The target was a histidine kinase from Chitinophagaceae, possibly a single domain of it: MKSLSITLPATPTIAPTGTTNNVSLYQLVDQLMNSFIPLAVNQHSFIINDVKETFQLHADEQVLAFVIGNLLNNAINCSHNACIRIEAESKPEGVQIRVRNNASNYYSTIAHGFSEVVAAARSLGGHINIYNQRHEGTVITFSMAA

Starting antibody Fv, numbered sequentially along each chain: VH: QVQLQESGPGLVKPSETLSLTCTVSGFTVSDYDWHWVRQAPGKGLEWLGVIDDDGDTAYNTPFTSRLTISVDTSKNQFSLKLSSVTAADTAVYYCARLSPGGMSHWGQGTLVTVSS VL: EIVLTQSPDFQSVTPKEKVTITCRASQSVLDDLHWYQQKPDQSPKLLIKHADLLASGIPSRFSGSGSGTDFTLTINSLEAEDAATYYCQQDLFNRHTFGQGTKLEIK

Predicted starting complex, target first:
Amino acid sequence: MKSLSITLPATPTIAPTGTTNNVSLYQLVDQLMNSFIPLAVNQHSFIINDVKETFQLHADEQVLAFVIGNLLNNAINCSHNACIRIEAESKPEGVQIRVRNNASNYYSTIAHGFSEVVAAARSLGGHINIYNQRHEGTVITFSMAA
Amino acid sequence: QVQLQESGPGLVKPSETLSLTCTVSGFTVSDYDWHWVRQAPGKGLEWLGVIDDDGDTAYNTPFTSRLTISVDTSKNQFSLKLSSVTAADTAVYYCARLSPGGMSHWGQGTLVTVSS
Amino acid sequence: EIVLTQSPDFQSVTPKEKVTITCRASQSVLDDLHWYQQKPDQSPKLLIKHADLLASGIPSRFSGSGSGTDFTLTINSLEAEDAATYYCQQDLFNRHTFGQGTKLEIK
């Protein structure tokens, strides 16, 4: 499948705080989803928050919001007529947050300007992987140590 | 300690199917991504494919028509079948576990020779 | 396919010297570039993950740097036990690739 280059749109402006807290990931994702409703509608897509309501993680909330917001933004812009799901899992090595577009389309290149998102992820002690799977579309994973 | 162990025949005839199993201990096979990597004698590492924690597979392009990776959760194992082998498939075969940031655990490797 | 090209293919070095090995990707792999050490008749061993993070149990004389397309593995004070072949590997997309390898020998 031929991949398309994607230019990241402007990310939400979030001032870094340098403060780490226990974050309700469910509530953070709900907040972010509200900001992306117009974009999702424009792509004929919708977002499902599959994060458990009790899921917490210890992080700088502003940086985490920047990372997750950009994962959602990328998934919406790279899909059409799709169901975009976000979920989180505790694994033996730490936490994984996954965003899936569940579309029939794939891309196999990174969007231009994604380096800022990678740098933010690293400041949380985490990393981003991008997988293209035939029937799940693009799966973007943010992993961080617990 | 060894937590991944490859097993299977060391000799396979041309045109037959190479079949290997990786037995996993200390980890639950459904919790991780599992890879097969091979190394022909005197050559570099070649990635063959992966099966993820959801059972989805991805294969390196040259092998898509010949390679099957599968998992058996009841035996805590995952397996490789490579059909229609030739002498070019002679290699040491490794199973490996992906963790965030690369393949952190490797089996000891098993040499498979394809010879008539 | 993302091609990883290592340089040099082979290097003979004196103990205590600094060694630099490079890996160039044919397109950006962000920081999803990892380094492995393989000694003769042994399995590969993860050294550096995500370009610059030491894997568990790896001596601090090993370090990594780079992002995007150009990456470097450095051994700051080479020891005899570091004689091995070194591979870079990318896993940004679900089509993993390895570099061709760099063999280090100790004089």

Nothing was measured at the bench; all structures and effects on binding were computed.

## Mutant 1: D31 in both chains

With heavy-chain D31->E and light-chain D31->R, the binder was predicted to grip the target far worse. The heavy-chain aspartate had made a backbone hydrogen bond with target K91, and the light-chain aspartate a salt bridge with target R122. No reliable pose emerged. Arginine facing R122 would plausibly turn attraction into repulsion, though neither substitution was tested alone. Both were dropped.

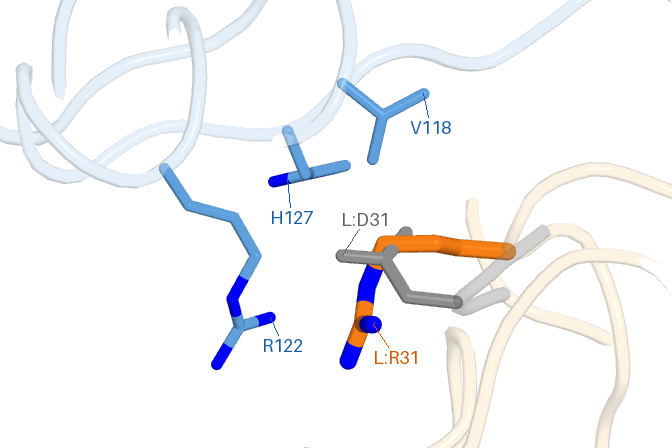
Light-chain D31->R, with the old side chain in gray, the new in orange, and target V118, R122 and H127 in blue. The close-ups each come from a single predicted structure, whose polar contacts are dashed; only those that persist from model to model count as bonds in the text.

## Mutant 2: light-chain H50 and F93

The light-chain H50->G and F93->Y variant was expected to bind less avidly than the parent sequence and was set aside. H50 had hydrogen-bonded with target R122 and H127, while F93 lay against target S108, T109, I110 and I130. The mutant could not be placed confidently, so either the missing imidazole or the added hydroxyl could have been responsible.

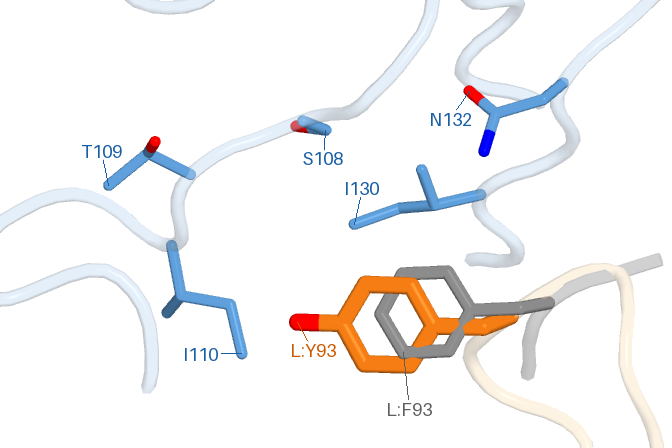
Light-chain F93->Y with target S108, T109, I110 and I130.

## Mutant 3: heavy-chain Y32

The thing to know about heavy-chain Y32->N is that it left the predicted interaction about as strong as before. Tyrosine had rested on target P92, whereas asparagine found no lasting partner, and light-chain L30 lost touch with target I110. These contacts apparently contributed little here. The parent sequence kept its tyrosine.

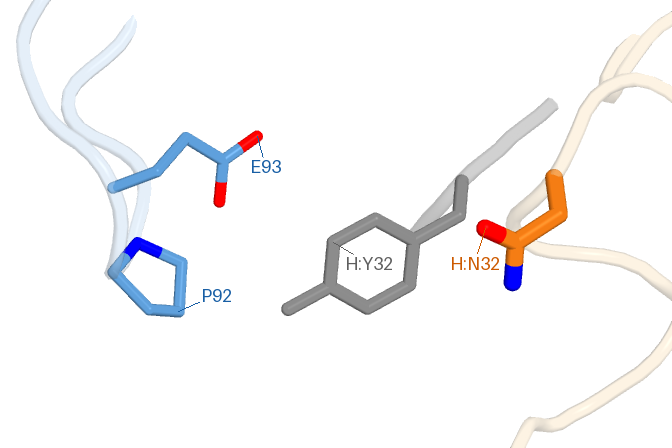
Heavy-chain Y32->N with target P92 and E93.

## Mutant 4: light-chain L30

With light-chain L30->G, the modelled grip on the target weakened, so leucine stayed. It had covered a hydrophobic patch formed by target I110, F114 and V118. The new pose was uncertain, but glycine has no side chain to bury there, which probably explains the loss.

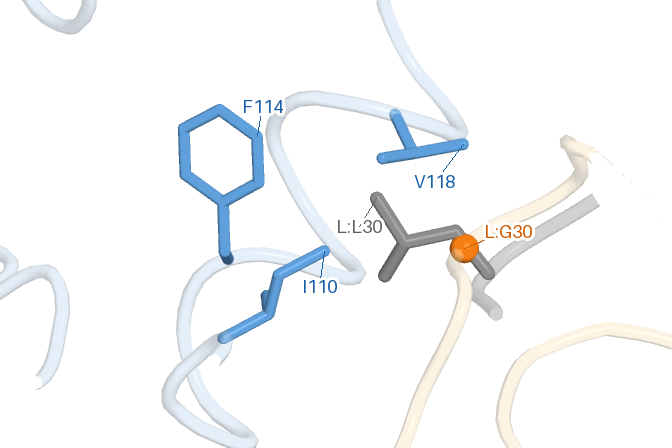
Light-chain L30->G with target I110, F114 and V118.

## Mutant 5: heavy-chain D53, light-chain H50

The variant carrying heavy-chain D53->S and light-chain H50->E was predicted to bind less avidly than the parent sequence. D53 had formed salt bridges with target K91 and R98, despite the like charge of target E89 nearby, and H50 had leaned on target H127. Serine lacks the charge and glutamate the ring, but without a dependable pose either explanation remained tentative. Neither was kept.

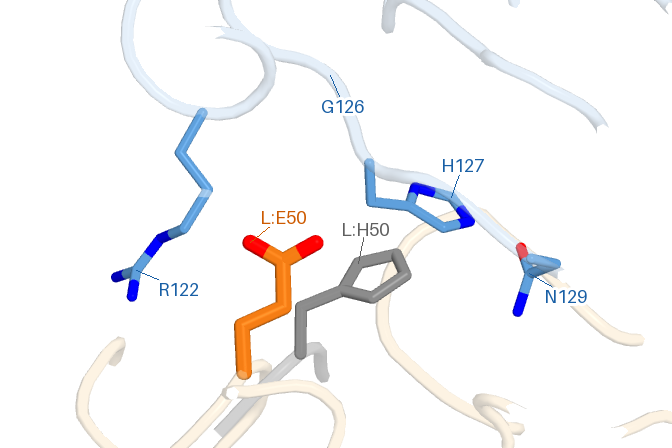
Light-chain H50->E with target R122, G126, H127 and N129.

## Mutant 6: light-chain H96

Light-chain H96->Q left computed binding essentially unchanged and was not adopted. Neither residue touched the target consistently. Elsewhere, light-chain L92 and F93 lost packing on target I110 and S108, respectively, while heavy-chain D56 no longer sat near the like charge of target E136. Those shifts may have cancelled out.

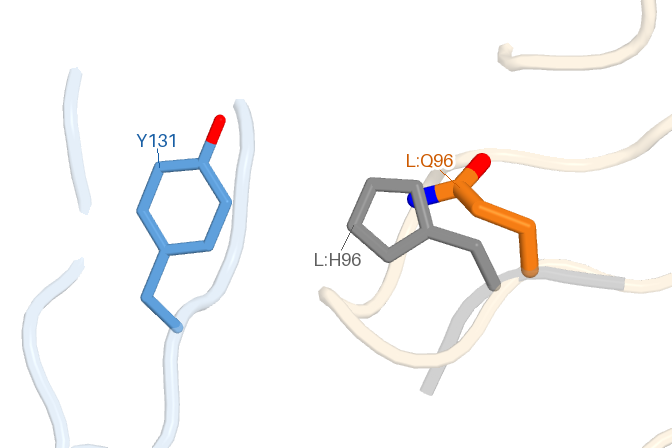
Light-chain H96->Q with target Y131.

## Mutant 7: light-chain D32 and N94

With light-chain D32->P and N94->L, the binder was expected to hold the target far more weakly, and both were discarded. D32 had hydrogen-bonded to target N129, and N94 had sat against target Y131. No trustworthy complex was obtained. Proline cannot supply that side-chain bond and may have distorted CDR-L1, although leucine could also have contributed.

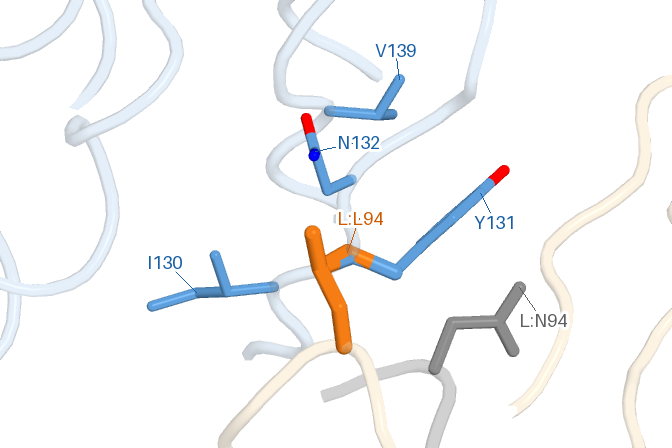
Light-chain N94->L with target I130, Y131, N132 and V139.

## Mutant 8: heavy-chain D53 and R97

The heavy-chain D53->Y and R97->Y variant was modelled as binding less avidly than the parent sequence, which was retained. Tyrosine could not reproduce the salt bridges from D53 to target K91 and R98. R97 had no stable target contact, but might have supported CDR-H3 from its base. The mutant's placement was too uncertain to say more.

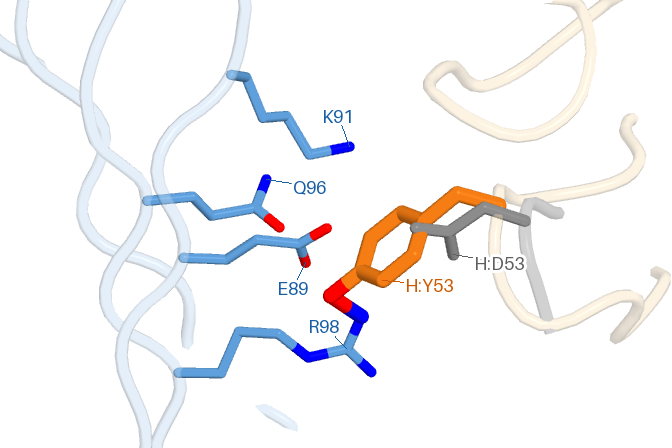
Heavy-chain D53->Y with target E89, K91, Q96 and R98.

## Mutant 9: heavy-chain G101, light-chain D32

Together, heavy-chain G101->Y and light-chain D32->N strengthened the predicted interaction, and both entered the parent sequence. Glycine had made no lasting contact, whereas tyrosine reached target A145. Light-chain position 32 exchanged its hydrogen bond to target N129 for one to the backbone of target I128. Light-chain D31 also gained a hydrogen bond to target H127, and light-chain F93 met target Y107. Extra buried surface and a neutral amide suited to a strand backbone could both have helped, but their effects were not separated.

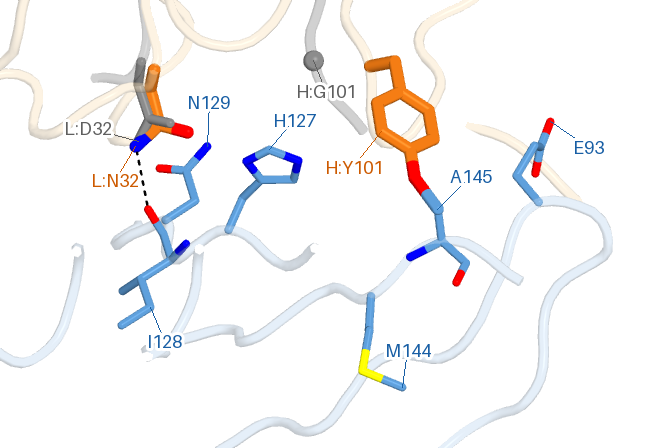
Heavy-chain G101->Y and light-chain D32->N with target E93, I128, N129 and A145.

## Mutant 10: heavy-chain M103

With heavy-chain M103->S, the binder was predicted to grip the target better. Methionine had not engaged the target steadily, but serine hydrogen-bonded to target E93. A small hydroxyl donor probably suited this acidic loop residue better than a long nonpolar side chain did. The substitution was carried forward.

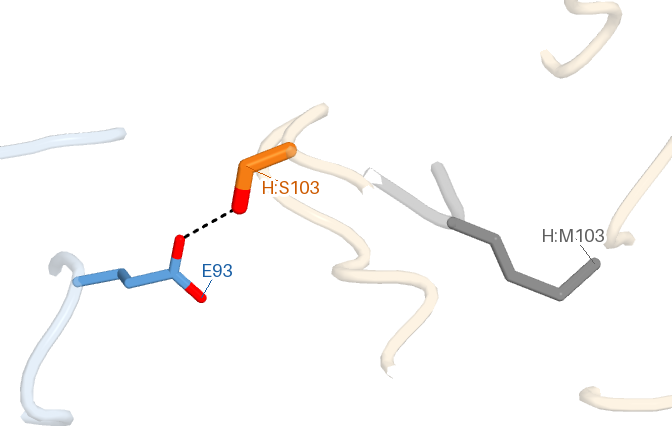
Heavy-chain M103->S with target E93, the old binder overlaid on the new pose.

## Mutant 11: heavy-chain D53 and P100

The heavy-chain D53->W and P100->G variant was expected to bind less avidly than the parent sequence and was dropped. Tryptophan lay against target E89 and K91 but gave up the K91 salt bridge. Proline had only grazed target Q96 and Y131, and glycine just brushed target H127. Light-chain contacts with target Y107, A111 and N129 were also lost. The missing charge, a floppier CDR-H3 or both may have been responsible.

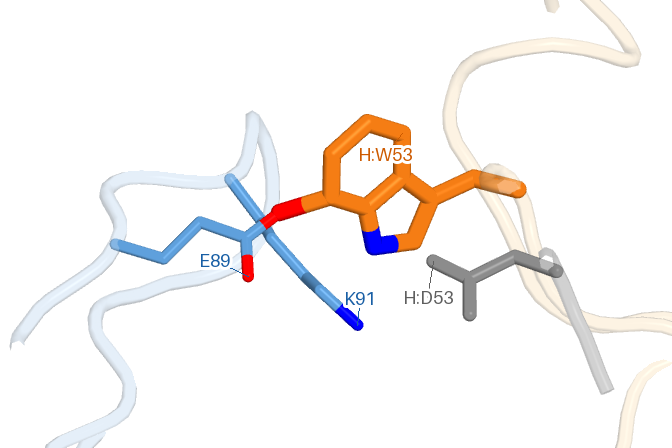
Heavy-chain D53->W with target E89 and K91.

## Mutant 12: light-chain D31

The main point about light-chain D31->P is that it weakened the computed interaction. Proline still touched target V118 but lost the salt bridge to target R122. Light-chain L30 and F93 gained packing along target S108 to I110, while heavy-chain Y101 left target A145 and light-chain Q27 left target Y107. Consistent with mutant 1, a negative charge seemed valuable here, and aspartate stayed.

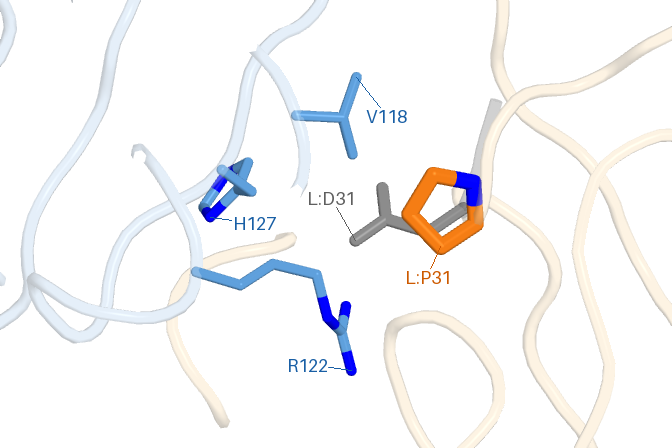
Light-chain D31->P with target V118, R122 and H127.

## Mutant 13: light-chain H50

With light-chain H50->Q, the predicted grip was worse, so histidine remained. Local contacts did not explain this: glutamine kept the backbone hydrogen bond with target R122 and the packing on target H127, and added a hydrogen bond to H127. The cost may have arisen elsewhere, as heavy-chain S103 lost its bond to target E93, light-chain L30 its contact with target A111, and light-chain F93 its backbone bond with target N129.

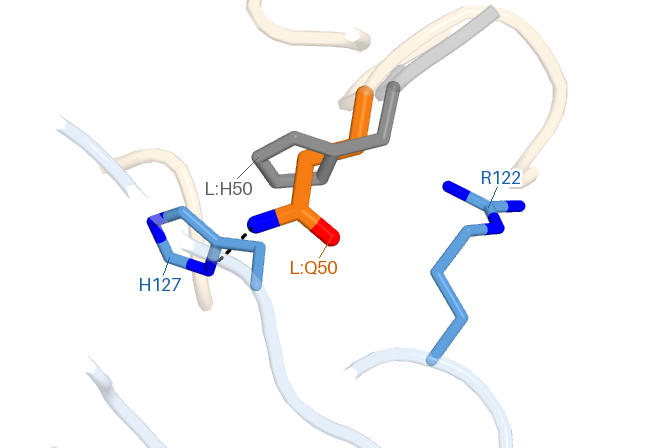
Light-chain H50->Q with target R122 and H127.

## Mutant 14: light-chain D91

The light-chain D91->S variant was predicted to bind more avidly than the parent sequence and was kept. Both residues made a backbone hydrogen bond with target N129, so the contacts offered no explanation. Serine may have avoided the cost of partly burying an unpaired charge.

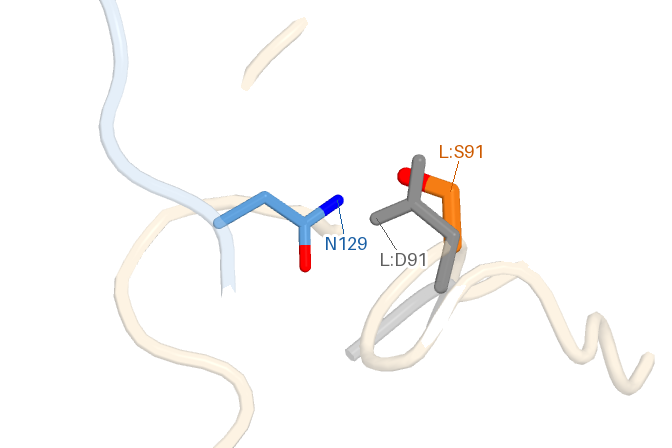
Light-chain D91->S with target N129.

## The resulting design

The best design combined heavy-chain G101->Y and M103->S with light-chain D32->N and D91->S. It was predicted to bind far better than the start, with a confidently modelled interface.

Its sequence: VH: QVQLQESGPGLVKPSETLSLTCTVSGFTVSDYDWHWVRQAPGKGLEWLGVIDDDGDTAYNTPFTSRLTISVDTSKNQFSLKLSSVTAADTAVYYCARLSPYGSSHWGQGTLVTVSS VL: EIVLTQSPDFQSVTPKEKVTITCRASQSVLDNLHWYQQKPDQSPKLLIKHADLLASGIPSRFSGSGSGTDFTLTINSLEAEDAATYYCQQSLFNRHTFGQGTKLEIK

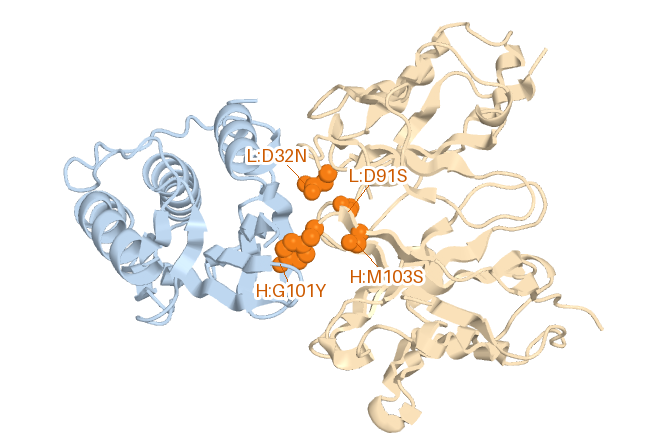
The whole final complex, with the target pale blue, the binder pale orange and side chains that differ from the start as orange spheres.

## What the target wanted

On the light chain, the predictions favored a hydrophobic L30 against target I110, V118 and I128, an acidic D31 beside target R122, and histidine at position 50 against target H127. Light-chain D52 also paired with R122, while L92, F93 and N94 covered target I110 and I130 to N132. Neutral polar residues were preferred beside target I128 and N129: light-chain S91 and, less certainly, N32.

On the heavy chain, they favored a small hydrogen-bond donor at position 103, which joined R97 and S99 around target E93. Aromatic heavy-chain Y101 spanned target E93 to V95 and S143 to A145, though it was introduced only alongside light-chain N32. Heavy-chain D53 seemed worth keeping opposite target K91, but was never replaced alone.

The predictions argued against stripping the side chain from light-chain L30, removing or reversing the charge of light-chain D31, replacing light-chain H50, and placing proline at light-chain position 31 or, on paired evidence only, 32.